Substitutions in an antibody Fv designed against a calcium-binding protein

The target was a calcium-binding protein from Thermoleptolyngbya oregonensis, possibly a single domain of it.

Target sequence: MVGGPGDDVLRGGPGRDTFHLNAPGQGIDQINDFTPGVDRLRIAASDFENFQSAGPLQANRFAVGVAARTPLHRIIYNPLNGDLLYDANGSGDGVGAVQIAILPRNLSLSHSDILVM

Starting Fv, with VH and VL each numbered sequentially: VH: DVQLQESGPSLVKPSQTLSLTCSVTGDSVTSKVWSWIRKFPGNRLEYMGFVVPSGKPVYNPSLKSRISITRDTSKNQYYLDLNSVTTEDTATYYCANDEGDYWGQGTLVTVSA VL: DIVLTQSPATLSVTPGNSVSLSCRASQSVDFELHWYQQKSHESPRLLIKYASTRASGIPSRFSGSGSGTDFTLSINSVETEDFGMYFCQQDHDLPKTFGGGTKLEIK

Modelled complex:
Amino acid sequence: MVGGPGDDVLRGGPGRDTFHLNAPGQGIDQINDFTPGVDRLRIAASDFENFQSAGPLQANRFAVGVAARTPLHRIIYNPLNGDLLYDANGSGDGVGAVQIAILPRNLSLSHSDILVM
Amino acid sequence: DVQLQESGPSLVKPSQTLSLTCSVTGDSVTSKVWSWIRKFPGNRLEYMGFVVPSGKPVYNPSLKSRISITRDTSKNQYYLDLNSVTTEDTATYYCANDEGDYWGQGTLVTVSA
Amino acid sequence: DIVLTQSPATLSVTPGNSVSLSCRASQSVDFELHWYQQKSHESPRLLIKYASTRASGIPSRFSGSGSGTDFTLSINSVETEDFGMYFCQQDHDLPKTFGGGTKLEIK
């Protein structure tokens, strides 16, 4: 599923859907139905500073909560409000987190649901 | 350290239900996607289905009317039930995590009169 | 269903030589292609994930390449412990599917 630039509302169908997320600052897509373990979120590595090679998001790059807690965190999911954030330097200096999508609240979202390519 | 162990009967009669258990240690059955895979005689592998953290199962359509994957969070186990088996269901059955890092040892189930 | 076609079906090699195993998908699977080794009486062992990333503990003589529909597993300087079956598996579309395998055997 690709929403294109700007803020889009996306809905998956039955089966496995892959939602391509915009680069930071290129719009915040709202994904209304997402099944962890079945559906995938996909980010382009070049849009996200090539923080890792192609593959599922590494576990040390992902945080569940309101903000990054380590300098390695890059993608943050807040289950209370559904926000998906990108933080270019994690808990480090000088860079605030940028929202890249809004997902359903209370997902059991895991690093393996996010693909970096 | 994650470990998986299949258990269940090694012999099942045609038309019966094949029931297997995967015991998970070192991780929660609710924290990952957990899968059942089988290998037929002749080295053909088939991905049967999986259960996601929410408990929702997803099945290979070729098995949909016959397969059930469930779990018991208090025992940290997940299960395979395959109904109405025939001799064509003779295979080695594996439990595994979806990413494929951890596999059980496999259990051969023979379907024979 | 996505069909994965592995070639050759059997590959005979003298230890010390290098080999390449092919996996071709019936439609694009992007990079969501994994390689497994299975020796007799053992469970499958993940070798390469996402086309090119070695799984933990896998020797550097194993490497993977490709994207889309054409994928290669390379084994540099085959060792006697490497003989057995090799399967590719796609994780792009449901149902997940395996290739038919390549048997690597001693020449």
């Amino acid at each position: 599923m690709v929403g294109g630039p700007g803020d889009d509302v996306l809905r998956g169908g039955p089966g496995r859907d892959t939602f391509h997320l915009n680069a930071p600052g290129q719009g915040i897509d709202q994904i209304n139905d997402f099944t962890p373990g079945v559906d995938r979120l996909r980010i382009a590595a070049s849009d996200f500073e090539n923080f890792q090679s192609a593959g599922p998001l590494q576990a040390n790059r992902f945080a569940v909560g309101v903000a990054a807690r380590t300098p390695l965190h890059r993608i943050i999911y807040n289950p209370l409000n559904g926000d998906l954030l990108y933080d270019a330097n994690g808990s480090g200096d000088g860079v605030g987190a940028v929202q890249i999508a809004i997902l359903p609240r209370n997902l059991s979202l895991s690093h393996s649901d996010i693909l970096v390519m | 350290d994650v470990q998986l162990q299949e258990s269940g009967p090694s012999l099942v009669k045609p038309s019966q239900t094949l029931s297997l258990t995967c015991s998970v240690t070192g991780d929660s059955v609710t924290s990952k996607v957990w899968s059942w895979i089988r290998k037929f005689p002749g080295n053909r592998l088939e991905y049967m289905g999986f259960v996601v953290p929410s408990g929702k199962p997803v099945y290979n359509p070729s098995l949909k009317s016959r397969i059930s994957i469930t779990r018991d969070t208090s025992k940290n186990q997940y299960y395979l039930d395959l109904n109405s088996v025939t001799t064509e269901d003779t295979a080695t059955y594996y439990c595994a995590n979806d990413e494929g890092d951890y596999w059980g040892q496999g259990t051969l189930v023979t379907v024979s009169a | 269903d996505i069909v994965l076609t592995q070639s050759p079906a059997t590959l005979s090699v003298t230890p010390g030589n290098s080999v390449s195993l092919s996996c071709r998908a019936s439609q694009s699977v992007d990079f969501e292609l994994h390689w497994y080794q299975q020796k007799s009486h053992e469970s499958p062992r993940l070798l390469i994930k996402y086309a090119s990333t070695r799984a933990s503990g896998i020797p550097s003589r194993f490497s993977g390449s490709g994207s889309g529909t054409d994928f290669t597993l390379s084994i540099n300087s085959v060792e006697t412990e490497d003989f057995g079956m090799y399967f590719c598996q796609q994780d792009h579309d449901l149902p997940k599917t395996f290739g038919g395998g390549t048997k690597l055997e001693i020449k």

All structures and binding effects described here came from calculation, not experiment.

VL Leu94Asp, in CDR-L3, produced a large predicted loss against the starting design, the first baseline. The leucine had rested against target Arg16, and with aspartate the complex could not be modelled reliably. An acid might seem a natural partner for arginine, but the result suggested that nonpolar contact mattered more here.

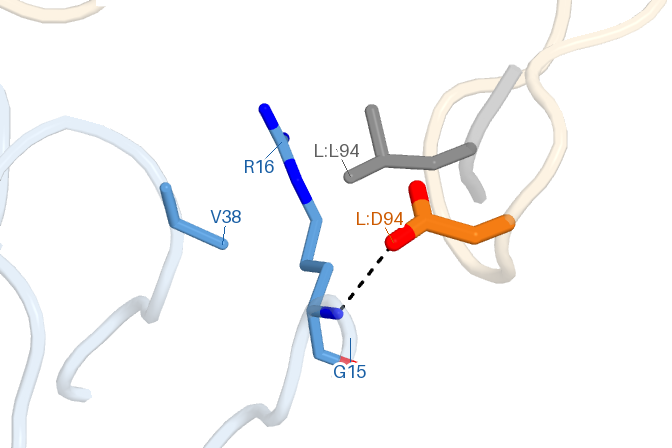
VL Leu94Asp near target Gly15, Arg16 and Val38, with the old side chain gray, the new one orange and target residues blue. Throughout, dashed lines are the polar contacts of just the one model drawn; the discussion ignores those that don't recur across predictions.

VH Glu99Leu + VL Asp30Val + VL Leu94Arg also had a strongly negative predicted effect, and no dependable binding arrangement emerged. In the baseline, VH Glu99 in CDR-H3 only grazed target Ser112, while VL Asp30 in CDR-L1 formed a salt bridge with target Arg42 and touched Met117. The variant removed that acid and put a positive charge near target Arg16, but the loss could not be assigned to any one substitution.

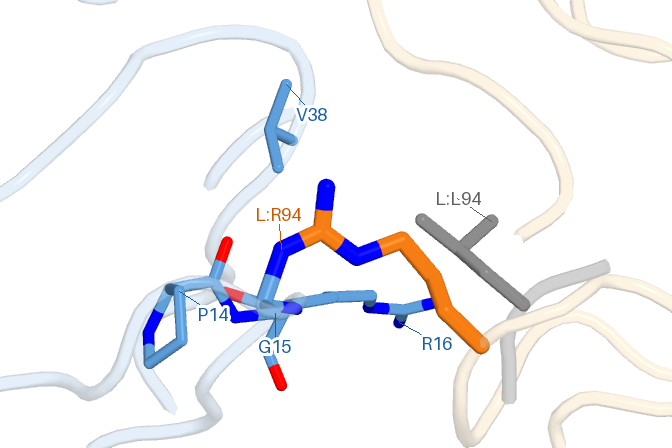
VL Leu94Arg with target Pro14, Gly15, Arg16 and Val38.

With VL Phe31Asn, in CDR-L1, the predicted loss was large. The aromatic ring had covered target Ala54 and Met117, and the variant's placement on the target was uncertain. A small polar amide was probably a poor cover for this hydrophobic patch.

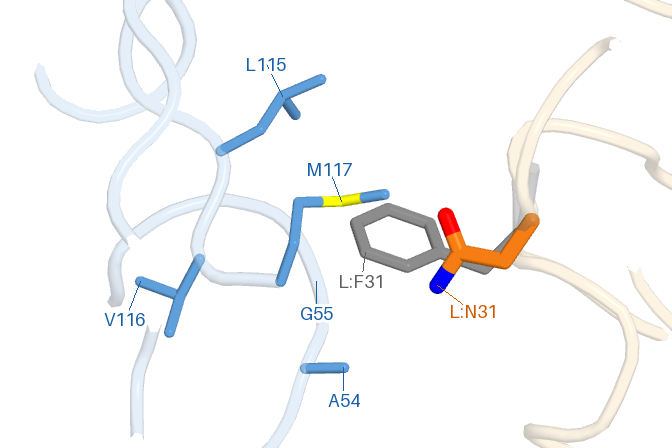
VL Phe31Asn with target Ala54, Gly55, Leu115 and Met117.

VH Val33Gln + VH Phe50Lys + VL Asp91Glu gave a predicted gain and became the baseline. VH position 33, in CDR-H1, exchanged contact with target Gly37 for Ser112. VH position 50, in CDR-H2, gave up packing against target Val38 and hydrogen-bonded to the backbone of Gly37, although the lysine lay near the like charge of Arg16. In CDR-L3, VL Asp91 had made salt bridges and backbone hydrogen bonds with target Arg16 and Arg40; glutamate kept the Arg40 salt bridge and the backbone bond to Arg16.

The surroundings shifted too. VH Val58 and VL Leu94 picked up target Val38, VH Glu99 reached target Pro56, and VH Val52 loosened from target Gly37. VL Lys96 was no longer close to target Arg16, which may have eased a repulsion. The gain belonged to the three substitutions as a set.

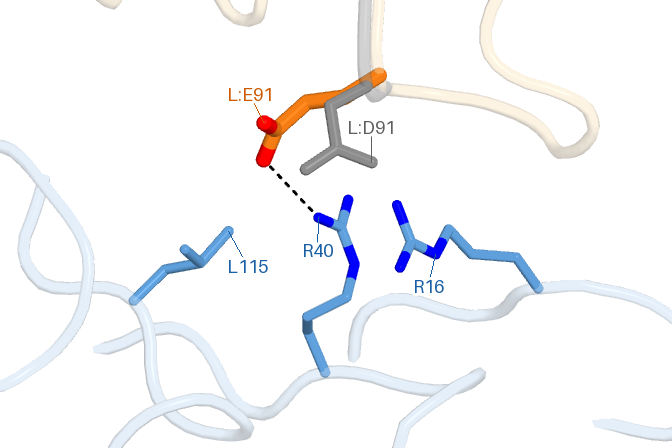
VL Asp91Glu with target Arg16, Arg40 and Leu115.

The predicted effect of VL Asp30Phe was strongly negative. The ring lay against target Arg42 and Met117, but the salt bridge to Arg42 was gone, and VL Tyr50 lost its own contact with Met117. Added nonpolar surface apparently could not replace the charge pair.

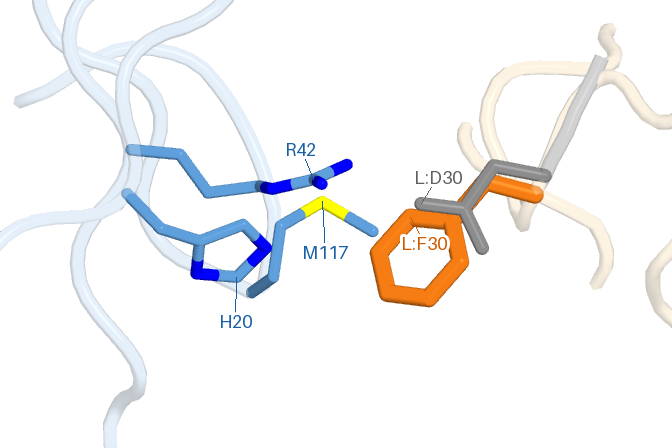
VL Asp30Phe with target His20, Arg42 and Met117.

VH Glu99Leu on its own led to a predicted loss. Leucine sat against target Pro56 just as glutamate had. Elsewhere, VH Gln33 traded packing for a hydrogen bond with target Ser112, and VH Lys50 settled against target Gly37. These contacts did not explain the loss.

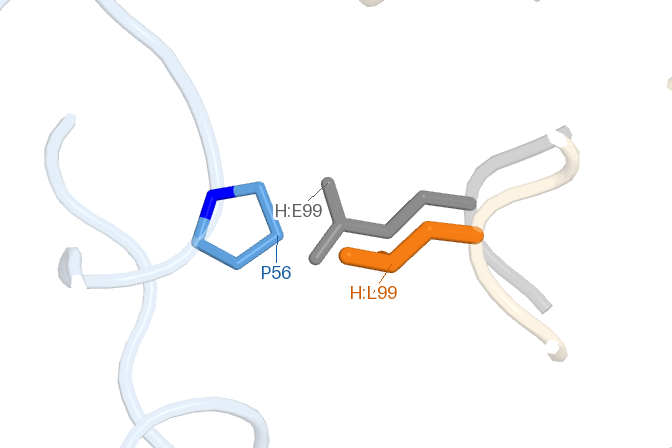
VH Glu99Leu with target Pro56.

VL Leu94Ala brought a large predicted loss, with no reliable model of the complex. In this baseline the leucine touched both target Arg16 and Val38, and a lone methyl group was presumably too short to span them.

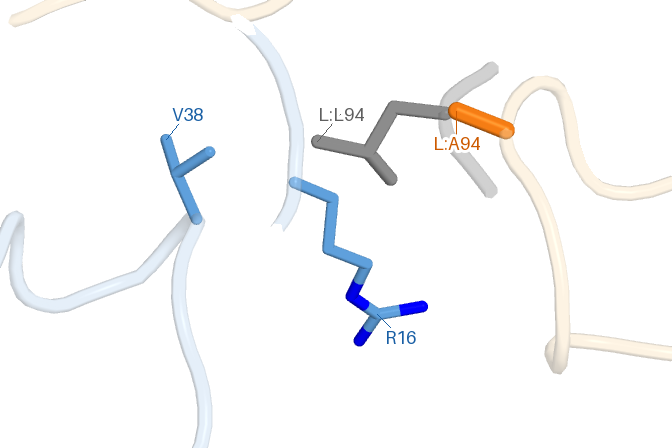
VL Leu94Ala with target Arg16 and Val38.

For VH Val29Ile + VH Glu99Asp + VL Leu94Tyr, the predicted effect was strongly negative. VH position 29, in CDR-H1, had no consistent target contact before or after. The shorter VH Asp99 hardly reached target Pro56, and VL Tyr94 lost target Val38 and only brushed Arg16. VH Lys50 gained packing against target Gly37. Either weakened contact could have contributed, and the variant did not separate them.

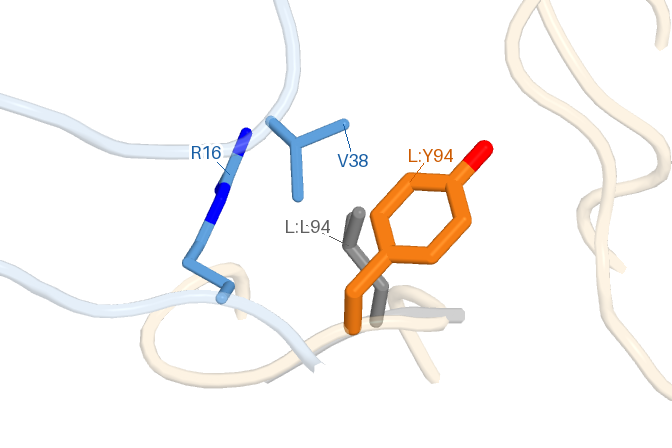
VL Leu94Tyr with target Arg16 and Val38.

Reversing a charge with VH Lys50Glu caused a large predicted loss. It removed the like-charge pairing with target Arg16, but no salt bridge took its place. The hydrogen bond to the target Gly37 backbone disappeared, and VH Val58 lost target Val38. Lysine can donate a hydrogen bond to a backbone carbonyl and a carboxylate cannot, so that bond seemed to outweigh the nearby positive charge.

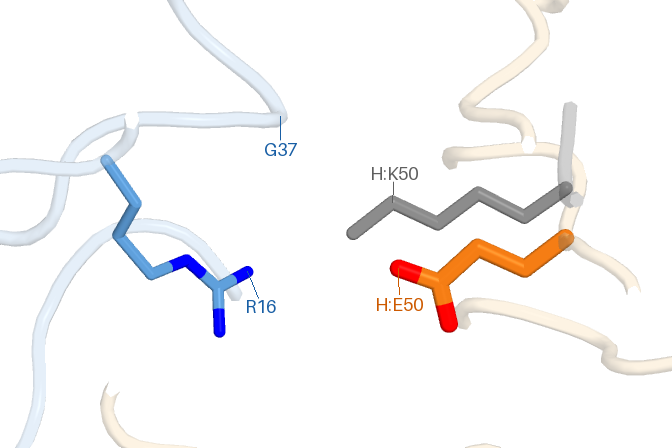
VH Lys50Glu with target Arg16 and Gly37.

VL Glu32Ile, in CDR-L1, carried a large predicted loss as well. Glutamate had formed a salt bridge with target Arg40, and with isoleucine the Fv found no convincing position on the target. A branched hydrocarbon could offer the arginine neither charge nor hydrogen bonds, and its shape may also have fitted badly.

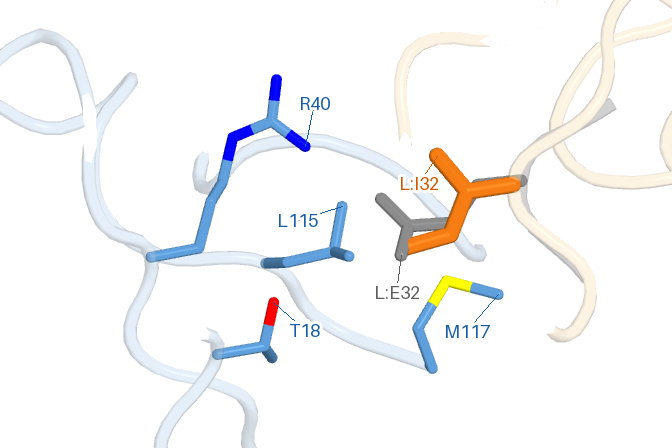
VL Glu32Ile with target Thr18, Arg40, Leu115 and Met117.

The predicted effect of VL Leu94Val was strongly negative. Valine, one carbon smaller, made only marginal contact with target Arg16 and Val38, and a new hydrogen bond from VH Gln33 to target Ser112 did not compensate. Together with the other replacements here, this suggested that the site needed leucine's reach and shape as well as its hydrophobicity.

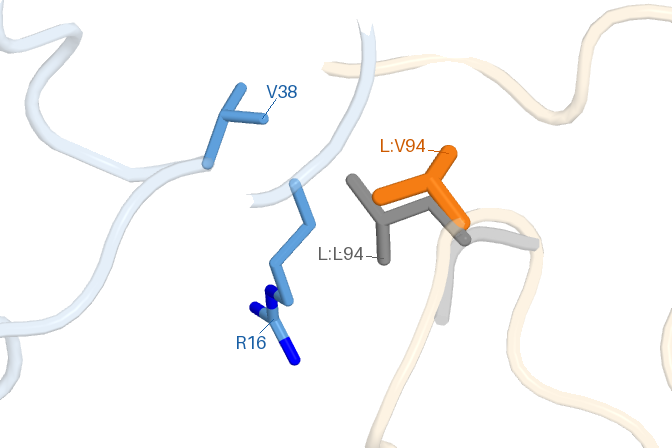
VL Leu94Val with target Arg16 and Val38.

VL Glu32Asn resulted in a predicted loss, though a smaller one than isoleucine. The salt bridge to target Arg40 became a hydrogen bond, and VL Glu91 added a backbone hydrogen bond with the same arginine. These neutral interactions appeared to be worth less than the charge pair.

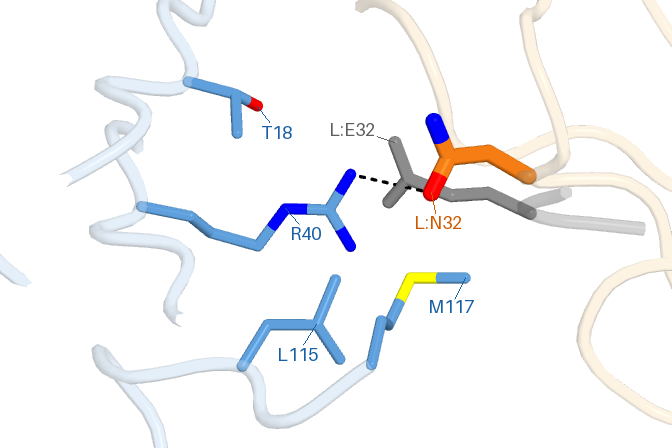
VL Glu32Asn with target Thr18, Arg40, Leu115 and Met117.

VH Pro53Gln, in CDR-H2, had a positive predicted effect and joined the baseline. Proline had simply leaned on target Ser110. Glutamine kept that contact and hydrogen-bonded to both Ser110 and Ser112, while VH Lys50 gained packing against target Gly37. An amide can both donate and accept hydrogen bonds, which probably suited this serine-rich stretch.

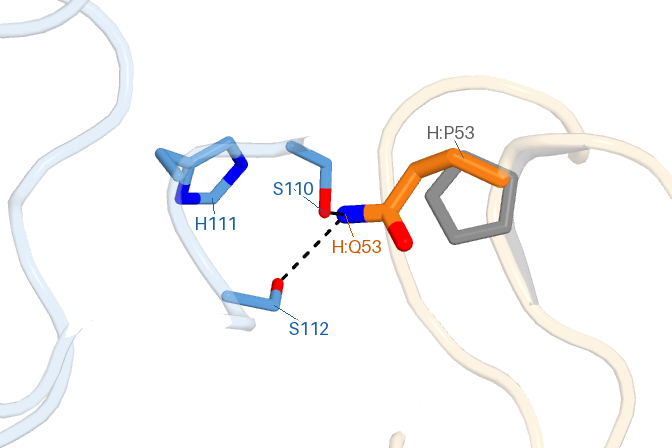
VH Pro53Gln with target Ser110, His111 and Ser112.

A predicted loss followed VL Tyr50Asn, in CDR-L2. Tyrosine had spread across target Ala54, Gly55, Pro56, Leu115 and Met117, whereas asparagine only skimmed Ala54, Gly55 and Met117. VL Glu91 also lost its salt bridge to target Arg40. The broad ring likely both covered this nonpolar surface and steadied the neighboring contacts.

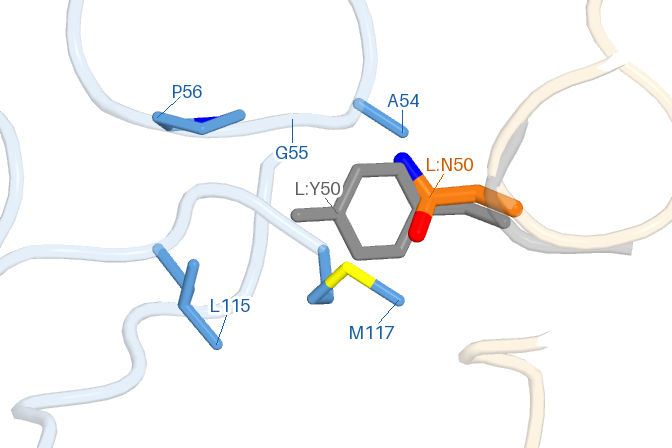
VL Tyr50Asn with target Ala54, Gly55, Pro56, Leu115 and Met117.

For VH Ser54Leu, in CDR-H2, the predicted effect was negative. Leucine turned a glancing contact with target Ser108 into a firm one, but the adjacent VH Gln53 stopped packing against target Ser110. The extra bulk may have disturbed a more useful neighbor while offering little to a polar surface.

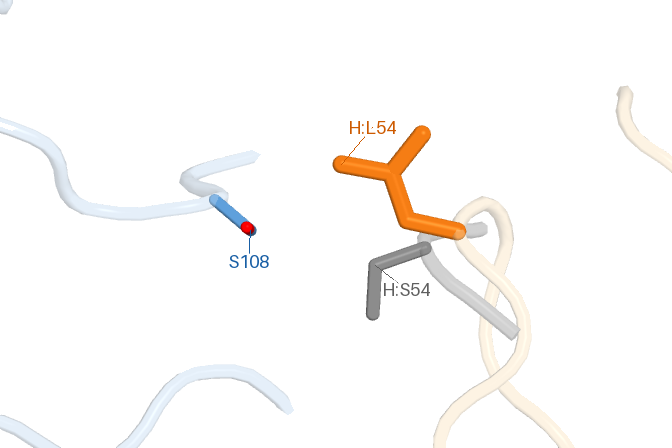
VH Ser54Leu with target Ser108.

VH Val52His, in the same loop, yielded a predicted gain and was carried forward. Valine had scarcely reached target Gly37. Histidine fitted against Pro36, Gly37 and Asp113 and hydrogen-bonded to Asp113. The imidazole seemed to suit the site by offering a flat face to the proline and glycine and a polar edge to the acid.

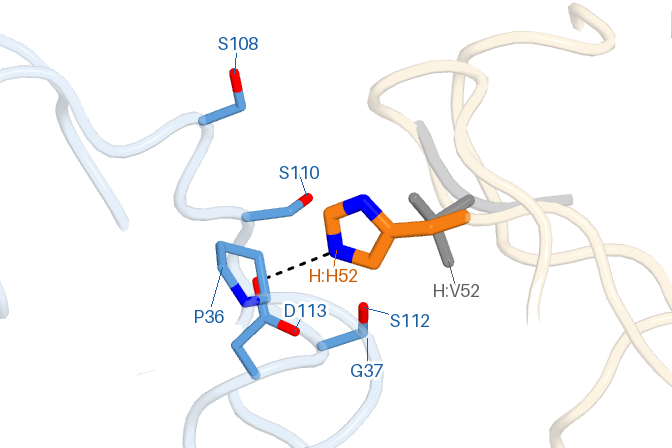
VH Val52His with target Pro36, Gly37, Ser112 and Asp113.

VL Glu32Ala gave a predicted loss. The salt bridge to target Arg40 vanished, and alanine made no lasting target contact. All three uncharged replacements had thus fallen short of their baselines, which pointed to the value of the acid. Alanine cost less than isoleucine had, on an earlier baseline, so the missing charge was probably not isoleucine's only problem.

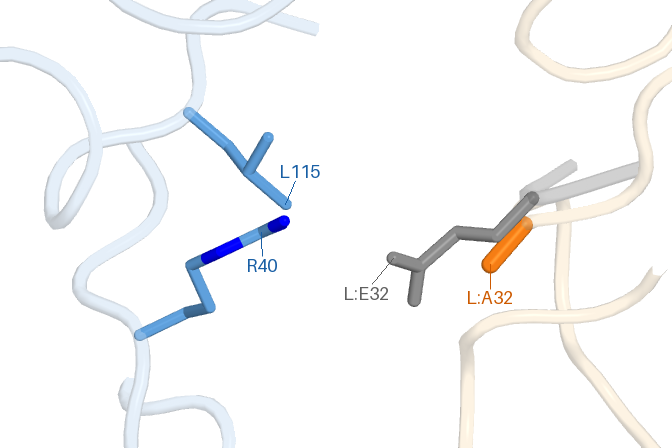
VL Glu32Ala with target Arg40 and Leu115.

The best design combined VH Val33Gln + VH Phe50Lys + VH Val52His + VH Pro53Gln + VL Asp91Glu. It showed a large predicted gain over the start, and its interface was modelled with confidence.

Final Fv: VH: DVQLQESGPSLVKPSQTLSLTCSVTGDSVTSKQWSWIRKFPGNRLEYMGKVHQSGKPVYNPSLKSRISITRDTSKNQYYLDLNSVTTEDTATYYCANDEGDYWGQGTLVTVSA VL: DIVLTQSPATLSVTPGNSVSLSCRASQSVDFELHWYQQKSHESPRLLIKYASTRASGIPSRFSGSGSGTDFTLSINSVETEDFGMYFCQQEHDLPKTFGGGTKLEIK

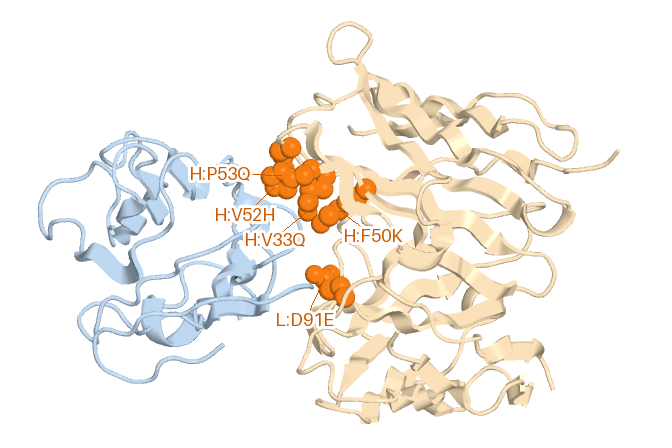
The whole final complex, with the target pale blue, the Fv pale orange and side chains that differ from the start as orange spheres.

On the VL side, the predictions favored acids facing the target's arginines: VL Asp30 at Arg42, and VL Glu32 and Glu91 at Arg40, with Glu91 also making a backbone hydrogen bond to Arg16. Beside these, they favored aromatic rings, with VL Phe31 on target Met117 and VL Tyr50 over target Gly55, Pro56, Leu115 and Met117. At VL position 94, between target Arg16 and Val38, leucine outperformed every alternative tried.

On the VH side, they favored side chains with the reach to form hydrogen bonds: VH Lys50 to the target Gly37 backbone, VH His52 to target Asp113, and VH Gln53 to target Ser110 and Ser112. VH Gln33 at target Ser112, VH Val58 at target Val38 and VH Glu99 at target Pro56 completed the interface, although Gln33, like VL Glu91, was never tested alone and Val58 was never varied.

The predictions argued against neutralizing VL Asp30 or Glu32, replacing either VL ring with a small polar residue, or putting leucine at VH position 54 or 99. They also disfavored an acid at VL position 94 or VH position 50, despite the nearness of target Arg16.